User: What surface does this nanobody cover on its target, a Uma2 family endonuclease from Eubacteriales?

Target: MDKNNLGELLYAPTDVLLTEKDKPQPDIMFISKERLDIITDNYIKGAPDLVIEILSPSTGKWDRVKKSRLYYKHGVKEYWIVDPDYKVIEVFTPGEKNWNLFQSYDAEVILVSPLLSGLEIQLKDIFK

Starting binder: QVQLAESGGGLVQAGGSLRLSCAASGRTSSLYIMGWFRQAPGKERDFVAGINLDRGSAYYADSVKGRFTITRDNYKNTLYLQMDSLKPEDTAVYYCKGKYRSGDDFFSDDVWGQGTLVTVSS

Here is the predicted structure of the unmutated complex.
């Protein structure tokens, strides 16, 4: 991502202030070069362009659903869910009413991002 | 609403073969990924093989590539793991796991089987 100078990657723990009450912490986020002004010292003021969430045993289904709806509602452009057990990444793009599955990726396919054209990720290199 | 049941485990000598089955029942049309996992004594549960039911493509952990084959019989809703050239380090309880979509969202849930023991003797 950084080699194309398209924006900035940030990692948890970093609060994303979507509303006064909704301050999720994405595992990984990307913010485009044109929107870097939303990055402050200790938090992100508004929706990142890409949000990546990594599933864990402690993550409840309803917490995942709640976060995904907040990200969609507030204009996140692309959303990835990483399942480290199955070694799969599901990439979602905004639909008319909710997220649409763009594609599910595993070790036998190269991940491409609709948002970040030119990005190619071999999942075997991510999941050991 | 989806239930998985493994079978086919047992004792086998090194170099031998074994075929595991995982019968799926209930609302099986919602399954979109299935896989095999294993847990050796004193170790964490590890991924073995998976199959994407939409693409029909299989993928494997490096430790089992070339020796294990995952397949599915769509008519019987049964997932298979053919294990060839078995080694003592393949000794483990093998679990079938399904990923399915449920409810009024598109995020997935998981379902596990109860496990079947495979013992590979030297």

Advisor: It covers the target's Tyr86 loop, the neighboring strands and part of a helix. Target Tyr86 and Val88 offer packing surfaces among the acidic Asp83, Asp85, Glu90 and Asp106. The structures here are computed, and every verdict on binding comes from calculation rather than experiment.

User: What happens with binder Ile33 to Thr, Ser102 to Gly and Phe107 to Tyr?

Advisor: The design is predicted to bind far more weakly. Originally, Ile33 rests against target Tyr86 and Val88, Ser102 grazes Lys61, and Phe107 meets Val65. A polar threonine may spoil the packing, but the variant has no reliable pose to inspect.

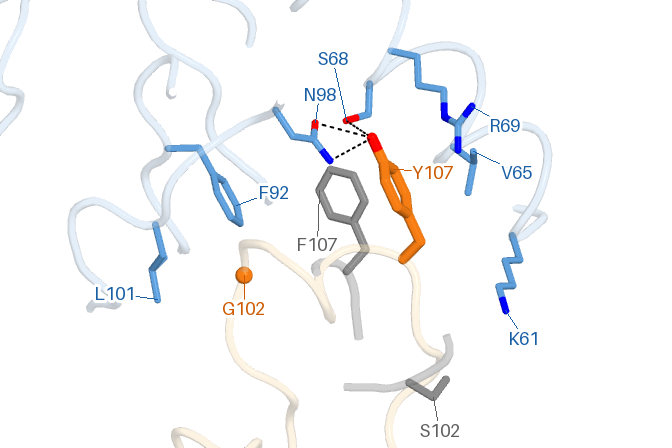
Phe107 to Tyr and Ser102 to Gly, old side chains gray and new orange, with target Lys61, Val65 and Phe92 in blue. In every panel, a dashed line is a polar contact in that particular model; the text goes by what most predictions agree on, which may be fewer bonds.

User: And Lys99 to Gln with Phe107 to Tyr?

Advisor: This pair is predicted to bind more weakly than the start. Gln99 still touches target Tyr86 but replaces the salt bridge to Asp83 with a hydrogen bond. Position 107 shifts from target Val65 to Lys61 and Arg64. Losing the charge pair is a plausible cost.

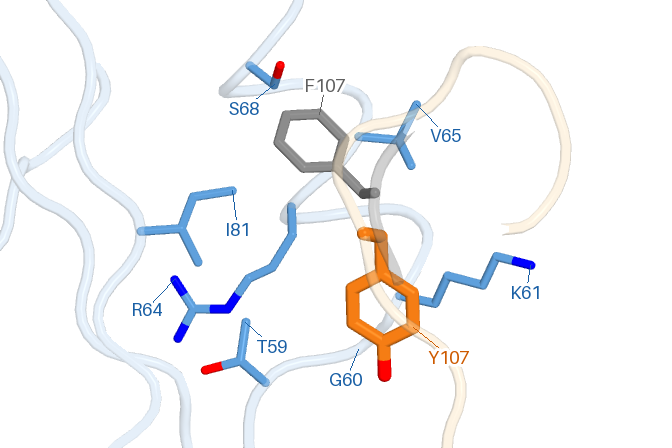
Phe107 to Tyr, with target Lys61, Arg64 and Val65.

User: What about Gly35 to Ala and Ser108 to Lys?

Advisor: It is predicted to bind more tightly and becomes the best design so far. Ala35 packs against target Tyr86, which glycine hardly reaches, so its methyl may fill a gap. Position 108 only brushes the target, at Arg64 before and Lys61 after. The gain comes despite binder Lys97 losing its salt bridge to target Asp85. Both substitutions carry forward.

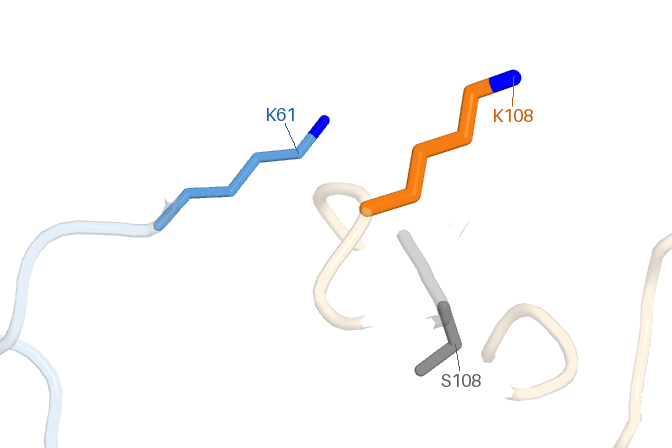
Ser108 to Lys, with target Lys61 and the old binder overlaid on the new pose.

User: Tyr32, Tyr59 and Ser102, each to Lys?

Advisor: That design is predicted to bind far more weakly than the best design so far and cannot be placed confidently. Beforehand, Tyr32 lies against target Glu90 and Ser104, Tyr59 hydrogen-bonds to the target's Tyr86 backbone, and Ser102 bonds to target Glu90. Added positive charge apparently cannot replace these contacts, even on an acidic surface.

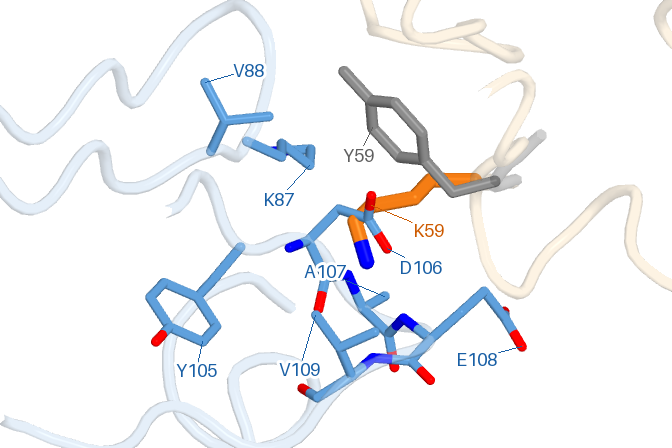
Tyr59 to Lys, overlaid on the earlier pose, with target Val88, Asp106 and Glu108.

User: How do Arg55 to Lys and Ser102 to Asp fare?

Advisor: Predicted binding is about the same, and neither is kept. Position 55 trades its bonds to target Ser104 and Asp106 for packing against Gln103, while position 102 leaves target Glu90 and Phe92. The contacts do not explain why these losses cost so little.

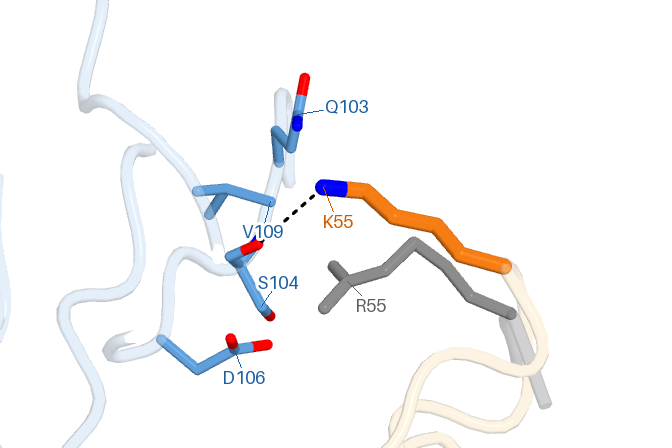
Arg55 to Lys, with target Gln103, Ser104 and Asp106.

User: Asn52 to Ser with Tyr59 to Gln?

Advisor: The variant is predicted to bind far more weakly, with no dependable pose. Asn52 had a hydrogen bond to target Ser104, and Tyr59 covered target Val88 and Asp106. Glutamine can hydrogen-bond but lacks the broad ring, which may matter here.

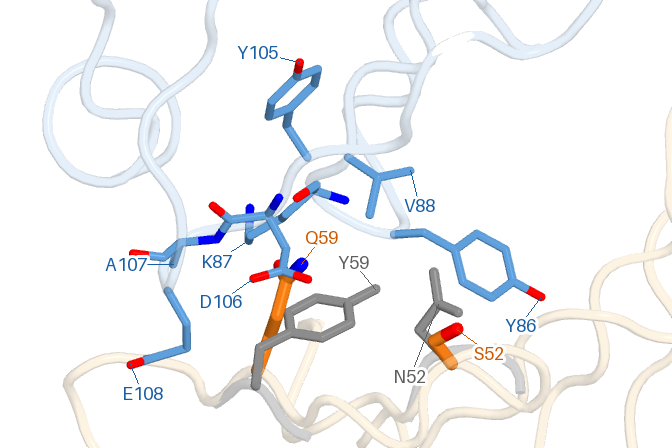
Tyr59 to Gln and Asn52 to Ser, overlaid on the earlier pose, with target Tyr86, Val88 and Asp106.

User: What do Tyr32 to Phe and Ser102 to Gly do?

Advisor: They leave predicted binding essentially unchanged and are not adopted. Phe32 retains the packing against target Glu90 and Ser104 and adds Val88. Gly102 loses target Phe92 but bonds to Glu90 through its backbone. Preserving the ring and a hydrogen bond may be enough.

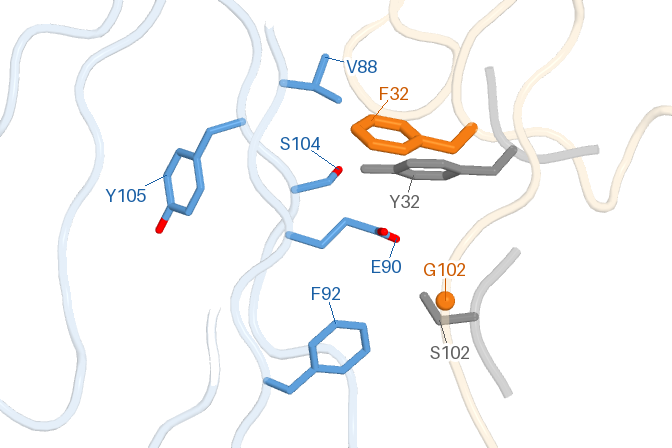
Tyr32 to Phe and Ser102 to Gly, with target Val88, Glu90 and Ser104.

User: And Tyr59 to Met with Lys97 to Phe?

Advisor: This design is predicted to bind far more weakly, and its placement is uncertain. Both original residues touch target Tyr86, Lys97 by packing and Tyr59 by a hydrogen bond. Methionine's side chain cannot donate that bond, though either substitution could be responsible.

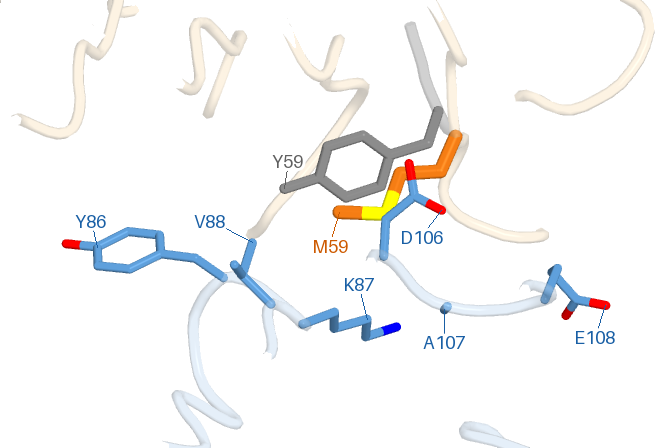
Tyr59 to Met, with target Tyr86, Val88 and Asp106.

User: Gly98 to Thr and Phe107 to Asn?

Advisor: The design is predicted to bind about as tightly, so the best design so far stands. Thr98 keeps the backbone hydrogen bond to target Tyr86. Asn107 gives up packing against target Lys61, Arg64, Val65 and Ile81, but its backbone bonds to Lys61, perhaps compensating.

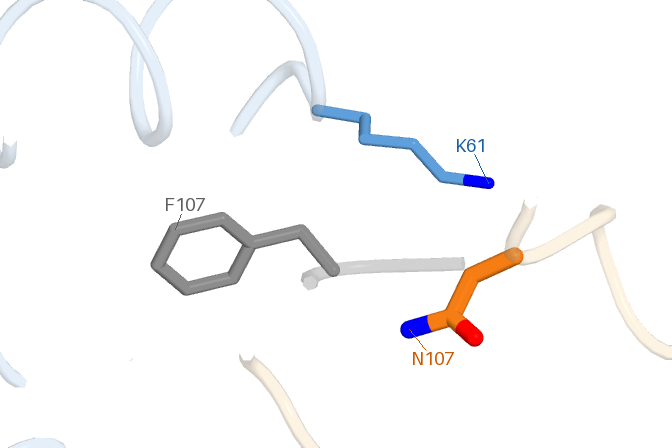
Phe107 to Asn, with target Lys61 and the old binder overlaid on the new pose.

User: What about Ala58 to Thr, Lys99 to Phe and Phe106 to Gly?

Advisor: With these, the nanobody is predicted to bind far more weakly, and no trustworthy pose emerges. Ala58 and Phe106 only skim target Glu108 and Val65, respectively. Suspicion therefore falls on position 99, where phenylalanine cannot form the salt bridge to target Asp83.

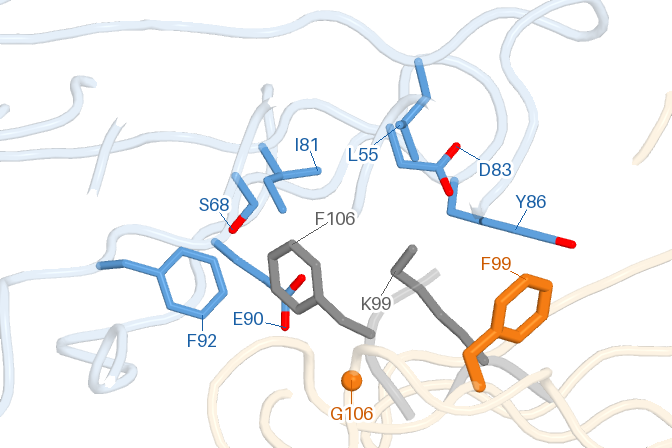
Lys99 to Phe and Phe106 to Gly, with target Asp83, Tyr86 and Phe92.

User: Lys99 to Thr with Ser102 to Asn?

Advisor: This too is predicted to bind far more weakly, without a clear pose. Short, neutral threonine probably cannot reproduce lysine's reach across target Tyr86 to Asp83. Asn102 may also disturb serine's fit against target Glu90 and Phe92.

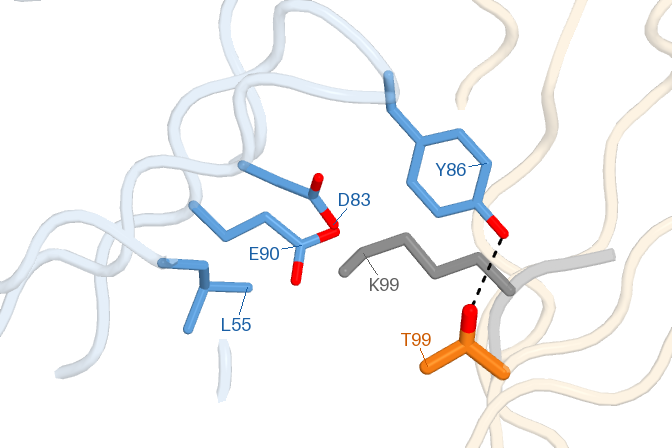
Lys99 to Thr, with target Asp83, Tyr86 and Glu90.

User: How about Ile33 to Val, Tyr59 to Ile and Lys97 to Tyr?

Advisor: The combination is predicted to bind far more weakly. All three new side chains touch target Tyr86, but positions 33 and 59 lose target Val88. Position 59 also loses target Asp106 and the hydrogen bond, and binder Phe37 leaves target Asp85 and Tyr86. Gathering hydrophobic groups around one tyrosine seems insufficient.

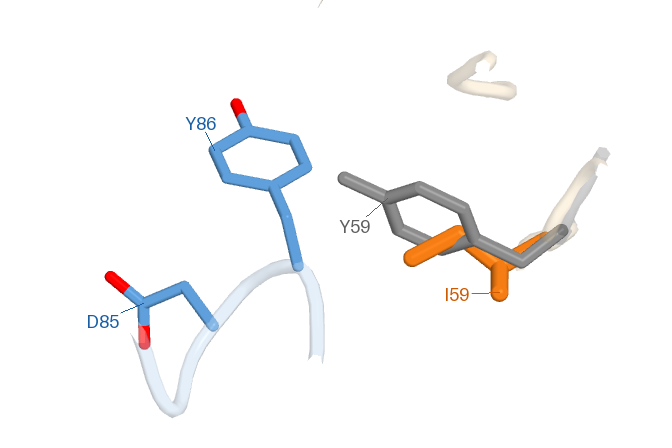
Tyr59 to Ile, with target Asp85 and Tyr86 and the old binder overlaid on the new pose.

User: And Asn52 to Ile, Gly98 to Asn and Phe107 to Leu?

Advisor: This design is predicted to bind more tightly, and all three carry forward in the new best design so far. Ile52 exchanges a hydrogen bond to target Ser104 for packing against Ser104 and Asp106. Asn98 keeps the backbone bond to target Tyr86, while Leu107 sheds phenylalanine's packing and just grazes target Lys61. Binder Tyr59 and Lys99 gain target Lys87 and Val88, respectively. A closer fit over the strands may outweigh the lost helix contact, though no substitution is isolated.

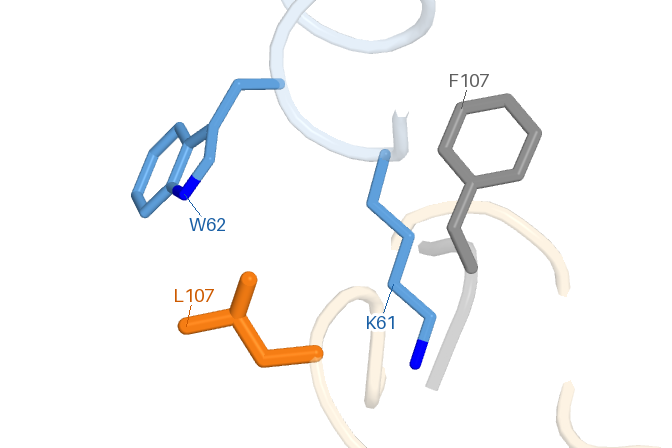
Phe107 to Leu, with target Lys61 and Trp62 and the old binder overlaid on the new pose.

User: What follows from Ile33 to Val and Lys99 to Leu?

Advisor: The binder is predicted to bind far more weakly and has no convincing pose. Valine shortens the side chain touching target Val88. Leucine could mimic some of lysine's packing but cannot pair with target Asp83, again suggesting that the charge matters.

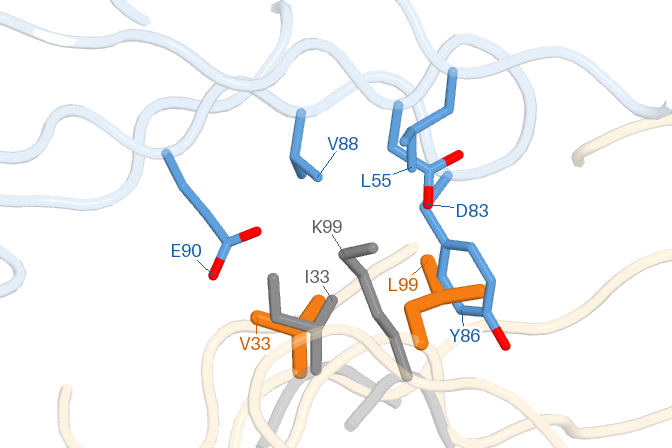
Lys99 to Leu and Ile33 to Val, overlaid on the earlier pose, with target Asp83, Tyr86 and Val88.

User: Tyr59 to Val, Lys99 to Asn and Phe106 to Ile?

Advisor: It is predicted to bind far more weakly, leaving the new contacts uncertain. The side chains bonding to target Tyr86 and Asp83 are both gone, a likely cause, as is the ring resting on target Val65.

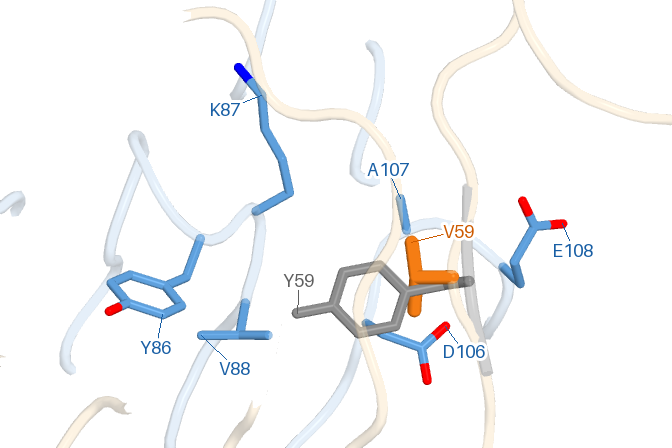
Tyr59 to Val, overlaid on the earlier pose, with target Tyr86, Val88 and Asp106.

User: What about Ile33 to Gly, Lys99 to Leu and Lys108 to Ser?

Advisor: Again the design is predicted to bind far more weakly, with no settled placement. Lys108 scarcely meets target Lys61, so the likelier costs are Ile33's packing against target Val88 and Lys99's salt bridge to target Asp83.

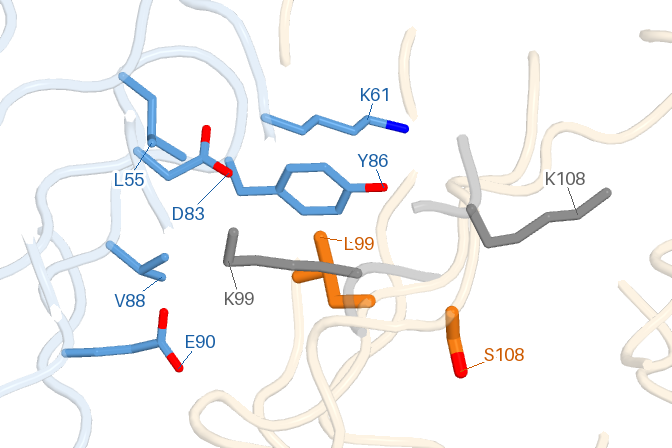
Lys99 to Leu and Lys108 to Ser, overlaid on the earlier pose, with target Lys61, Asp83 and Tyr86.

User: And Tyr59 to Phe with Asn98 to Thr?

Advisor: This pair is predicted to bind far more weakly. Phe59 stays against target Val88 and Asp106 but loses Lys87, Glu108 and the hydrogen bond to the Tyr86 backbone. Thr98 retains its own backbone bond to target Tyr86 and was tolerated in an earlier combination. That points toward the missing hydroxyl at position 59, without proving it.

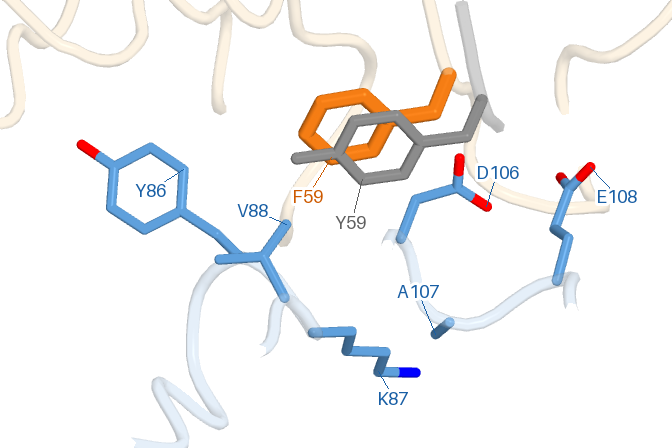
Tyr59 to Phe, with target Tyr86, Lys87, Val88 and Asp106.

User: How do Tyr32 to Leu and Asp109 to Tyr fare?

Advisor: The design is predicted to bind more weakly. Leu32 still touches target Glu90 but loses Leu101 and the hydrogen bonds to Glu90 and Ser104. Asp109 only brushed target Lys61, and Tyr109 makes no consistent contact, so position 32 seems the likelier cause.

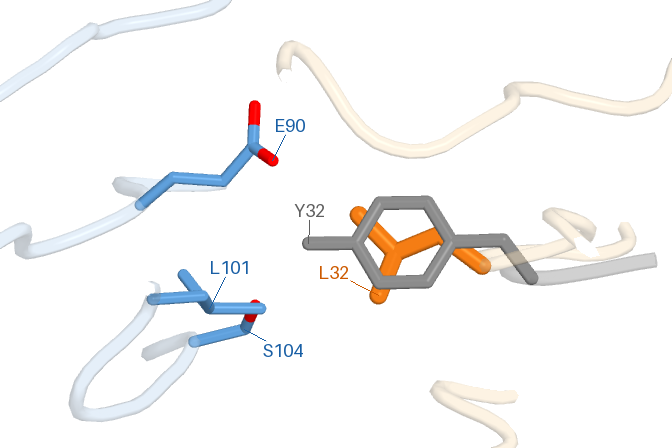
Tyr32 to Leu, with target Glu90, Leu101 and Ser104.

User: Which design is best overall, and what does this target want?

Advisor: The best combines Gly35 to Ala, Asn52 to Ile, Gly98 to Asn, Phe107 to Leu and Ser108 to Lys. It is predicted to bind far more tightly than the start, with moderate confidence in the modelled interface.

Its sequence: QVQLAESGGGLVQAGGSLRLSCAASGRTSSLYIMAWFRQAPGKERDFVAGIILDRGSAYYADSVKGRFTITRDNYKNTLYLQMDSLKPEDTAVYYCKNKYRSGDDFLKDDVWGQGTLVTVSS

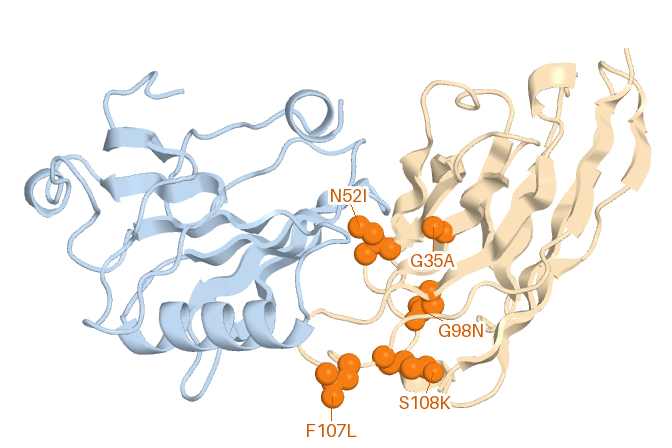
The whole final complex, target pale blue and binder pale orange, with side chains that differ from the start as orange spheres.

The predictions favor two binder anchors: Tyr59, with a ring to cover target Val88 and a hydroxyl for the Tyr86 backbone, and Lys99, long and positive to reach target Asp83. Every design replacing either is predicted to bind more weakly, although each also carries other substitutions.

Around them, the predictions favor hydrophobic packing against target Tyr86 through Val88 from binder Ile33, Ala35, Phe37 and Phe47. An aromatic residue at binder position 32 appears to suit the surface by target Glu90, and Ile52 fits beside target Ser104 and Asp106. Binder position 98 contacts the target through its backbone, while 55, 102 and 107 tolerate some variation. Avoid trading the anchors for generic hydrophobic or polar groups, shrinking Ile33, or replacing fitted contacts with lysines simply because the target is acidic.